The binder in this post covers a patch of strands and neighbouring loops on an FHA domain containing protein from Chthoniobacter, a surface that mixes hydrophobic, aromatic and polar side chains. It is a nanobody (VHH) of 113 residues, numbered sequentially along the chain rather than by an antibody scheme.

Target sequence: MKILTIGRKGTDIVLEDAEKQISRLHAELTITDNGRYYLVDCGSSNGTAIKRNGAWKPVKQEYVSGDDEVRFGGYFSIQVSDLLRKAQEPVTRYS

Starting nanobody: DVQLVESGGGLVQPGGSLRLSCAASESLSSLRLVAWYRQGPGEQRELVAVIPSNGIKLYADSVKGRFTISRDNAKNMVYLLMSNLRPEDTAVYYCNRHISGPWGQGTQVTVSS

Folding the sequences together gives this model.
Amino acid sequence: MKILTIGRKGTDIVLEDAEKQISRLHAELTITDNGRYYLVDCGSSNGTAIKRNGAWKPVKQEYVSGDDEVRFGGYFSIQVSDLLRKAQEPVTRYS
Amino acid sequence: DVQLVESGGGLVQPGGSLRLSCAASESLSSLRLVAWYRQGPGEQRELVAVIPSNGIKLYADSVKGRFTISRDNAKNMVYLLMSNLRPEDTAVYYCNRHISGPWGQGTQVTVSS
């Protein structure tokens, strides 16, 4: 079981924050040993949302799947599977 | 900043039980998630159990069925009830809301005959 931190700086997954909408520590994603994902907003300034039935629903904490689309702040959205892929990429390998 | 203080560790025999406590400096109802970690000698810190504010309980496979995490928001406490303890459970145990820290001093659990 593993927790990944998500934010604009100093987290396991670092997101580009061109719109100044992402908190330094924005969210946490728990990967359970049976392959489920639990997303928790860490009290972010601009919130976290999950796309449900074509609409963005604000969330504090919720189970998500790899196919779900999540949004951090007002502008940065990503599919959970792509978010997990970013966690596995070396940040400095290609610079 | 929220402070979390661990207590309740000690020396127990294999098969024994302990309850660890995590005292929060602020209301737990404002905390989304609290987790227990452990670090054995020369090992990396590993996640053991997680309890979000909605009361869902998540466990590492290594402790599932033996450990129970709980929270008491009225007392600002999170607990880890450990039963059927094994020598490999020997570690310093930490509670935290964020893996990035800061980390408390932890509480030592030693399982030895």

Every structure and effect described here is computed, and none is measured. Each step makes one or more substitutions in the baseline, meaning the best design so far.

## Step 1: Position 52

Does p.Pro52Tyr reduce the nanobody's hold on the target? No, the predicted hold becomes firmer. In CDR2, Pro52 rests against the target's Tyr38. Tyrosine keeps that contact, reaches Val40 and hydrogen bonds to Thr30, so its ring and hydroxyl both seem useful. Elsewhere, binder Arg32 gains a salt bridge to target Glu28, and binder Asn54 a hydrogen bond to target Gln61. This variant becomes the baseline.

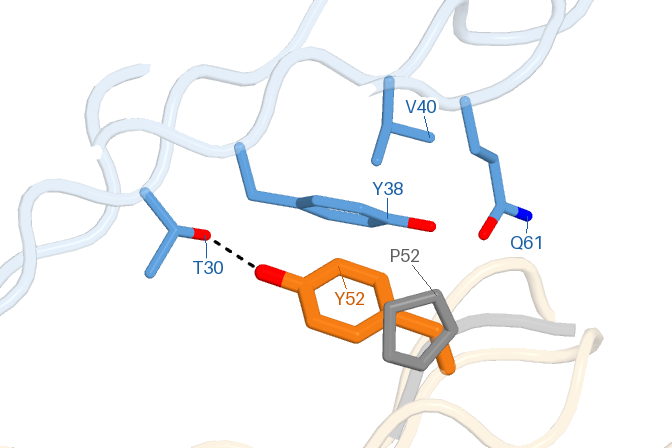
p.Pro52Tyr, with the old side chain in gray, the new one in orange, and target Thr30, Tyr38, Val40 and Gln61 in blue. The close-ups each come from a single predicted structure, whose polar contacts are dashed; the discussion ignores those that don't recur across predictions.

## Step 2: Positions 56 and 58

Does p.Ile56His + p.Leu58Ile make a weaker binder? It is predicted to be stronger, in fact. Ile56 packs against target Tyr38, while histidine also meets Tyr63 and hydrogen bonds to it. Isoleucine at 58 keeps leucine's contacts with target Thr30, Thr32 and Tyr38, trading Tyr63 for Met1. Binder Leu33 slips off target Ile3. The new hydrogen bond may help, but neither CDR2 substitution can claim the gain alone. Both carry forward.

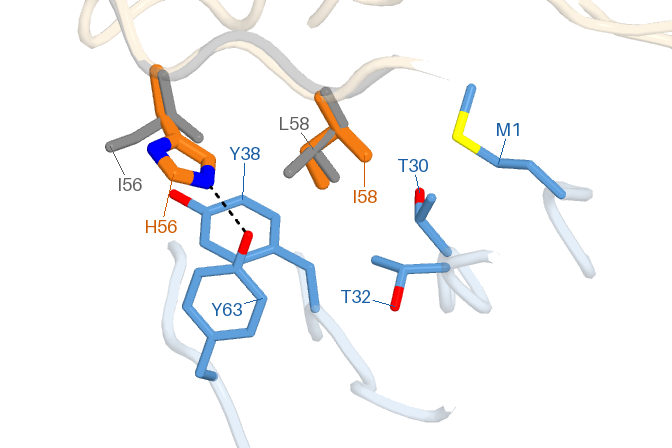
p.Ile56His + p.Leu58Ile beside target Met1, Thr30, Thr32, Tyr38 and Tyr63.

## Step 3: Positions 50, 56 and 59

Is p.Val50Thr + p.His56Lys + p.Tyr59Arg going to bind worse? Yes, far worse in the prediction, which finds no reliable placement for the nanobody. In the baseline, Val50 grazes target Met1 and Ile3, Tyr59 grazes Met1, and His56 sits against Tyr38 and Tyr63. Removing two rings and adding two positive charges may suit this largely uncharged patch poorly, but the three CDR2 substitutions cannot be separated.

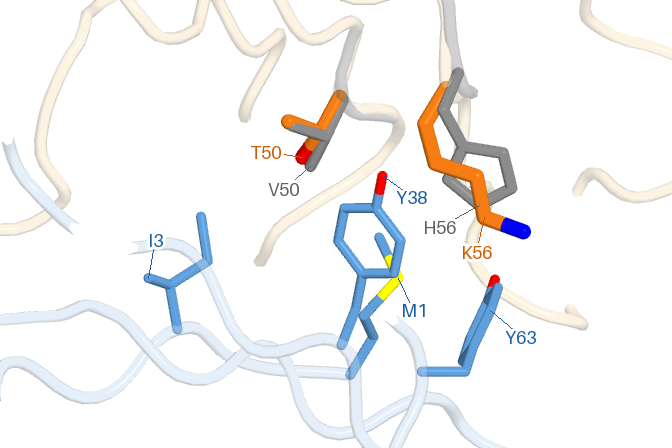
p.Val50Thr and p.His56Lys laid onto the baseline pose, near target Met1, Ile3, Tyr38 and Tyr63.

## Step 4: Position 58

What does p.Ile58Phe do to the interaction? It loosens the modelled interaction greatly. Phenylalanine keeps isoleucine's contacts with target Met1, Thr30, Thr32 and Tyr38 and adds Tyr63, while binder Ile99 picks up target Thr5. Those contacts don't explain the loss. Perhaps a rigid ring fits here less comfortably than a smaller aliphatic side chain.

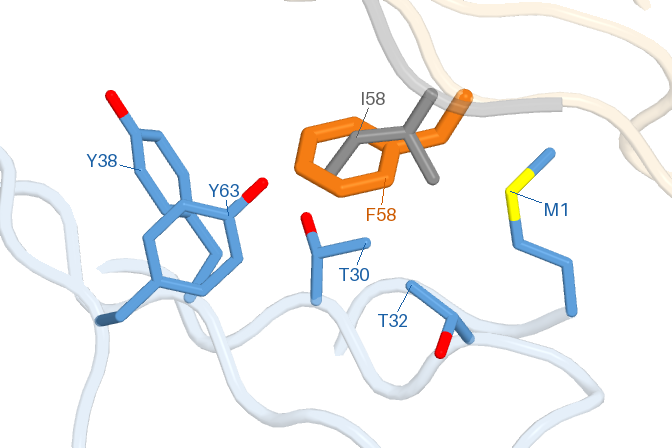
p.Ile58Phe among target Met1, Thr30, Thr32, Tyr38 and Tyr63.

## Step 5: Position 31

Is the p.Leu31Ile version a better binder than the baseline? No, the two are predicted to be on par. Neither side chain at this CDR1 position touches the target consistently. Binder Leu33 regains its contact with target Ile3 without a clear benefit, and the baseline keeps Leu31.

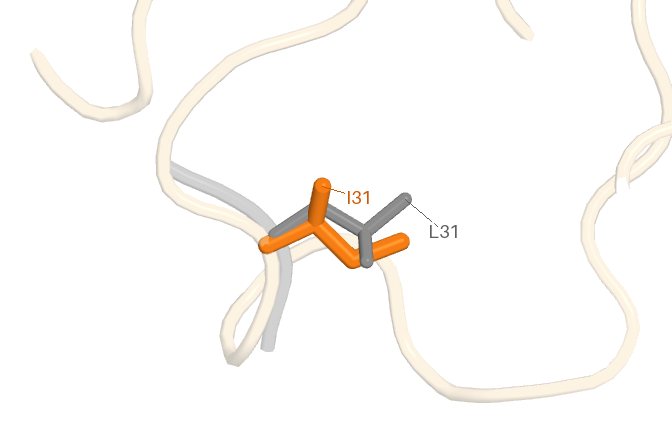
p.Leu31Ile, with no target residue close enough to draw.

## Step 6: Positions 33, 53 and 58

What is the expected effect of p.Leu33His + p.Ser53Leu + p.Ile58Gln? It is expected to diminish binding sharply. In CDR1, His33 hydrogen bonds to target Glu28, which leucine only brushes. However, Leu53 cannot make serine's hydrogen bond to target Gln61. Gln58 keeps target Met1 and bonds to Tyr63, but gives up Thr30, Thr32 and Tyr38. The new polar contacts apparently fail to repay these losses.

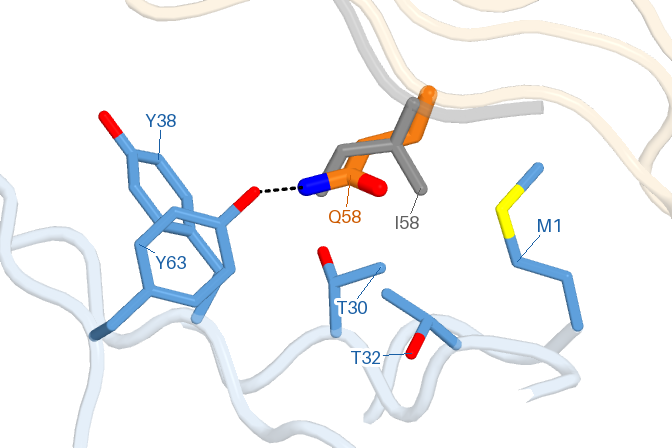
p.Ile58Gln with target Met1, Thr30, Thr32, Tyr38 and Tyr63.

## Step 7: Positions 52 and 100

Does p.Tyr52Ala + p.Ser100Asn reduce the hold on the target? Yes, the predicted hold is reduced. Alanine loses tyrosine's bond to target Thr30 and its packing on Tyr38 and Val40, leaving only glancing contacts. In CDR3, Asn100 bonds to target Thr5, where serine has no steady partner. Binder Arg32 also bonds to the backbone of target Asp41, and binder Leu33 settles against target Glu28 and Val40. The missing ring probably outweighs these additions.

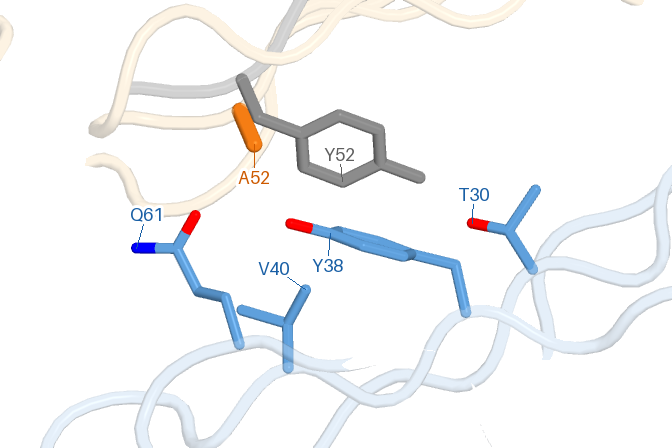
p.Tyr52Ala facing target Thr30, Tyr38, Val40 and Gln61.

## Step 8: Positions 53 and 59

Does p.Ser53Tyr + p.Tyr59Trp make this a weaker binder? Yes, a weaker one by prediction. Tyr53 keeps serine's hydrogen bond to target Gln61 and also packs against it, while Trp59, like the tyrosine before it, hardly reaches target Met1. Binder Leu33 gains target Ile3, but binder Asn54 loses its bond to target Tyr38. The extra bulk may disturb CDR2.

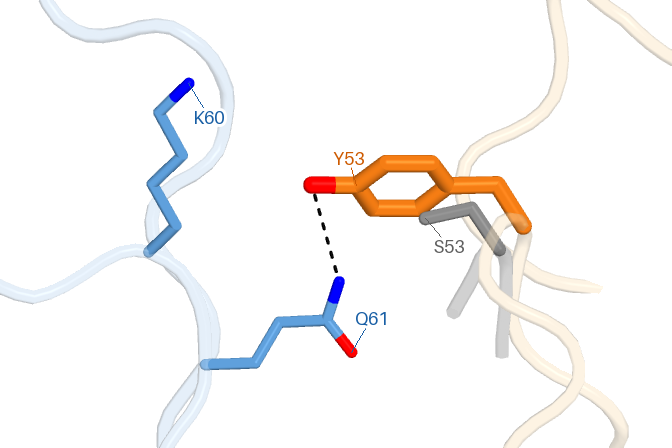
p.Ser53Tyr next to target Lys60 and Gln61.

## Step 9: Positions 50, 52 and 99

Will p.Val50Glu + p.Tyr52Lys + p.Ile99Tyr bind worse? Yes, the prediction is much worse, with no dependable bound arrangement. Baseline Val50 and CDR3's Ile99 both lie at the edge of target Ile3, and Tyr52 engages target Thr30, Tyr38 and Val40. Charged groups are costly to bury, so placing two beside this hydrophobic surface is a plausible cause, though neither is tested alone.

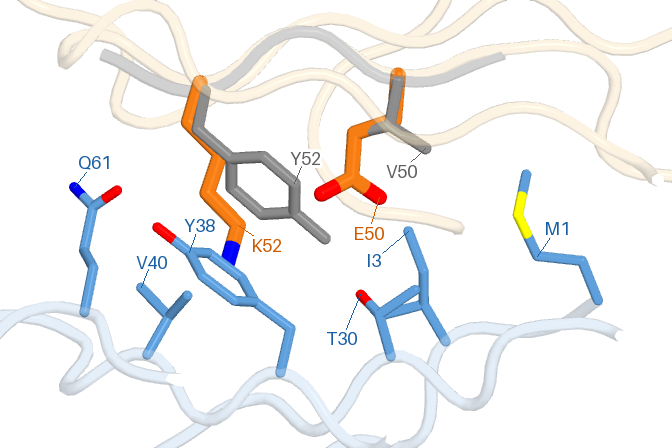
p.Val50Glu and p.Tyr52Lys laid onto the baseline pose, near target Met1, Ile3, Thr30, Tyr38 and Val40.

## Step 10: Positions 32, 57 and 100

What does p.Arg32Lys + p.Lys57Gln + p.Ser100Asn do to the interaction? It tightens the modelled interaction. In CDR1, Lys32 gives up arginine's salt bridge to target Glu28, keeps Cys42 and adds packing on Val40. Position 57 in CDR2 has no steady contact either way. Asn100 now hydrogen bonds to target Asp12, and binder Leu33 packs on target Ile3. The salt bridge seems dispensable, although no single substitution can take the credit. All three enter the baseline.

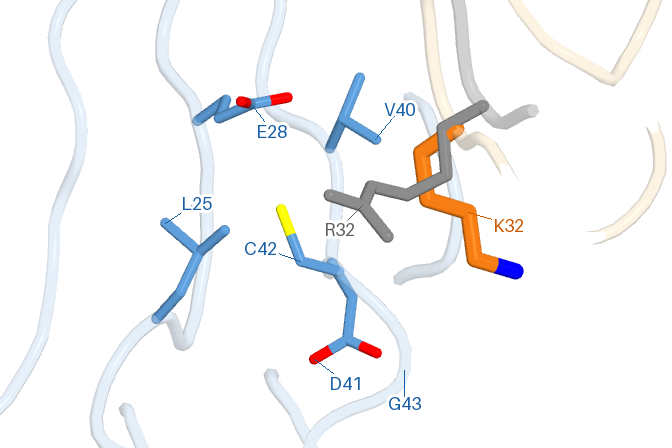
p.Arg32Lys with target Glu28, Val40 and Cys42.

## Step 11: Positions 34, 52 and 98

Is p.Val34Met + p.Tyr52Ala + p.His98Asn a better binder than the baseline? No, it is predicted to be far poorer, and its position on the target is uncertain. Baseline Val34 in CDR1 has no steady target contact, and His98 in CDR3 only skims target Leu25. That leaves the loss of Tyr52's ring and hydroxyl as the likeliest cause.

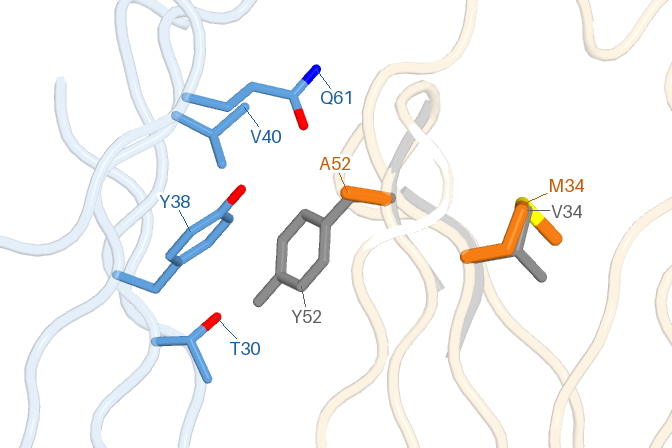
p.Val34Met and p.Tyr52Ala laid onto the baseline pose, with target Thr30, Tyr38, Val40 and Gln61.

## Step 12: Position 33

How is p.Leu33Phe expected to affect binding? It is expected to diminish it greatly. Phenylalanine packs against target Ile3 and Glu28 just as leucine does, but binder Val50 loses its contact with Ile3. The larger ring may crowd this corner, though the contacts alone hardly explain so large a drop.

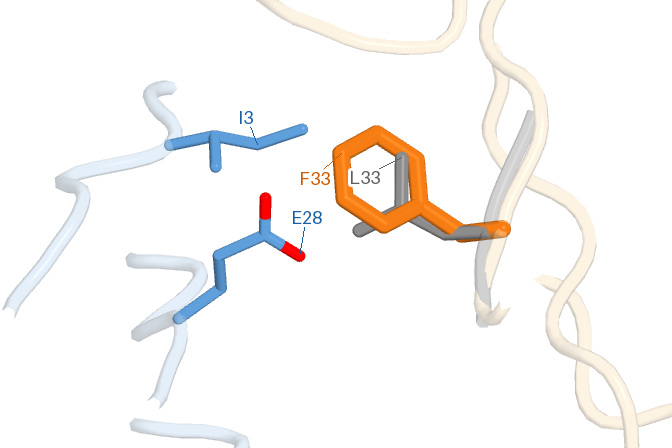
p.Leu33Phe against target Ile3 and Glu28.

## Step 13: Positions 52 and 98

Does p.Tyr52Ala + p.His98Asn loosen the nanobody's hold? Yes, the predicted hold is much reduced. Ala52 again leaves target Thr30 and Val40 behind, and binder Asn54 loses its bond to target Tyr38. Where histidine skims target Leu25, Asn98 skims Thr5, Leu25 and Glu28 with no firm contact. Restoring Val34 is therefore not enough to rescue the step 11 variant.

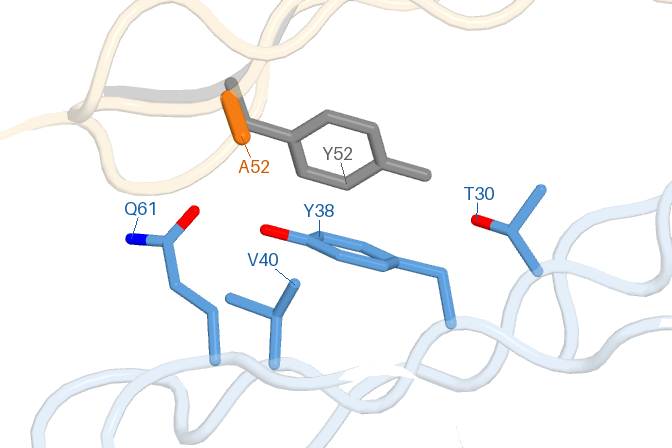
p.Tyr52Ala opposite target Thr30, Tyr38, Val40 and Gln61.

## Step 14: Positions 52, 56 and 98

Does p.Tyr52Ala + p.His56Val + p.His98Asn give a weaker binder? Yes, it is modelled as weaker. Ala52 and Asn98 make only faint contacts, and Val56 packs on target Tyr38 and Tyr63 without histidine's hydrogen bond. Binder Lys32 leaves target Cys42, and binder Leu33 and Val50 leave target Ile3. Leu33 finds target Val40 instead, and binder Ala60 meets target Met1. The drop is milder than in step 13, suggesting that His56 is not an advantage in every setting.

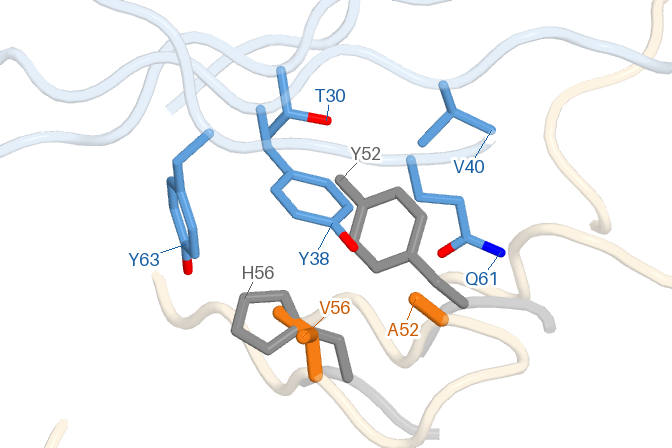
p.Tyr52Ala and p.His56Val with target Thr30, Tyr38, Val40 and Tyr63.

## Step 15: Position 30

Is p.Ser30Arg going to bind worse? No, it is predicted to bind about equally. Neither serine nor arginine makes steady contact from this CDR1 position, so the added charge appears to find no partner. Ser30 stays.

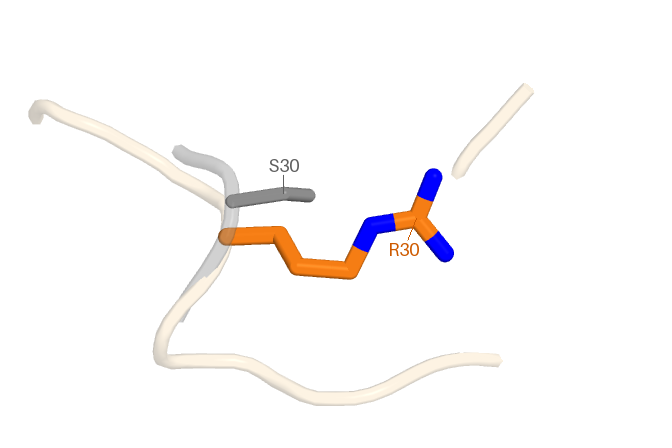
p.Ser30Arg, with no target residue within drawing range.

## Step 16: Position 52

What does p.Tyr52Ala do on its own? It loosens the predicted interaction severely. The bond to target Thr30 and the packing on Tyr38 and Val40 give way to slight touches on Tyr38 and Gln61. The nanobody shifts, costing binder Asn54 its bond to target Tyr38 and binder Ile58 its contact with target Thr32. With this substitution isolated, we can infer that Tyr52 also holds its neighbours in position.

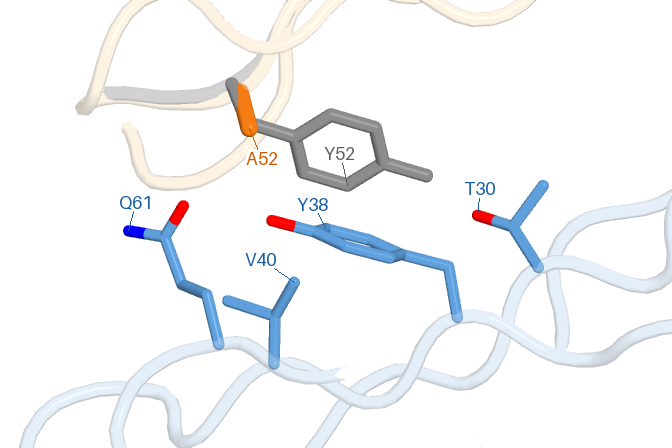
p.Tyr52Ala and target Thr30, Tyr38, Val40 and Gln61.

## Step 17: Position 54

Is p.Asn54Ser a better binder than the baseline? No, it is predicted to be poorer. Asparagine in CDR2 hydrogen bonds to target Tyr38 and Gln61 and packs against Gln61. Serine keeps only the bond to Gln61, probably because it is too short to bridge both.

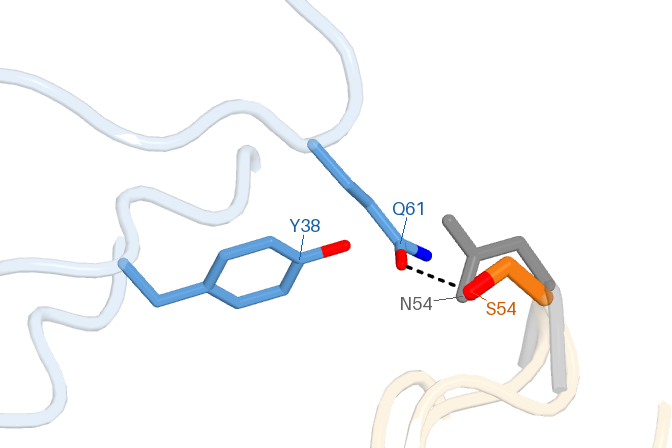
p.Asn54Ser near target Tyr38 and Gln61.

## What this target wants

The best design is the baseline from step 10, carrying p.Arg32Lys + p.Pro52Tyr + p.Ile56His + p.Lys57Gln + p.Leu58Ile + p.Ser100Asn. It is predicted to bind far better than the starting nanobody, with moderate confidence in the modelled interface.

Final nanobody: DVQLVESGGGLVQPGGSLRLSCAASESLSSLKLVAWYRQGPGEQRELVAVIYSNGHQIYADSVKGRFTISRDNAKNMVYLLMSNLRPEDTAVYYCNRHINGPWGQGTQVTVSS

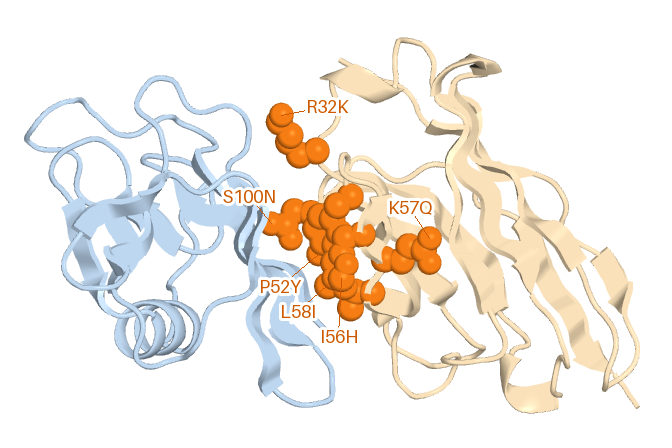
The final complex, with the target in pale blue, the binder in pale orange and side chains that differ from the start as orange spheres.

The predictions favor an interface built on CDR2 around the target's Tyr38. The binder's clearest needs are tyrosine at 52, packing on target Tyr38 and Val40 while bonding to Thr30, and asparagine at 54, bridging target Tyr38 and Gln61. Medium-sized aliphatic side chains suit binder positions 33 and 58. Binder Ser53 bonds to target Gln61, while binder Val50 and the unvaried framework residue Leu47 cover target Ile3.

Binder His56, Lys32 and Asn100 are favored with less certainty, since each arrives alongside other substitutions. Binder positions 30 and 31 appear indifferent to the changes tried.

The predictions argue against shrinking binder positions 52 or 54 and against phenylalanine at 33 or 58. More tentatively, they discourage bulk at 53 and new charges at 50, 52, 56 or 59. They favor side chains that fit while preserving their neighbours' contacts, even over those that touch more of the target.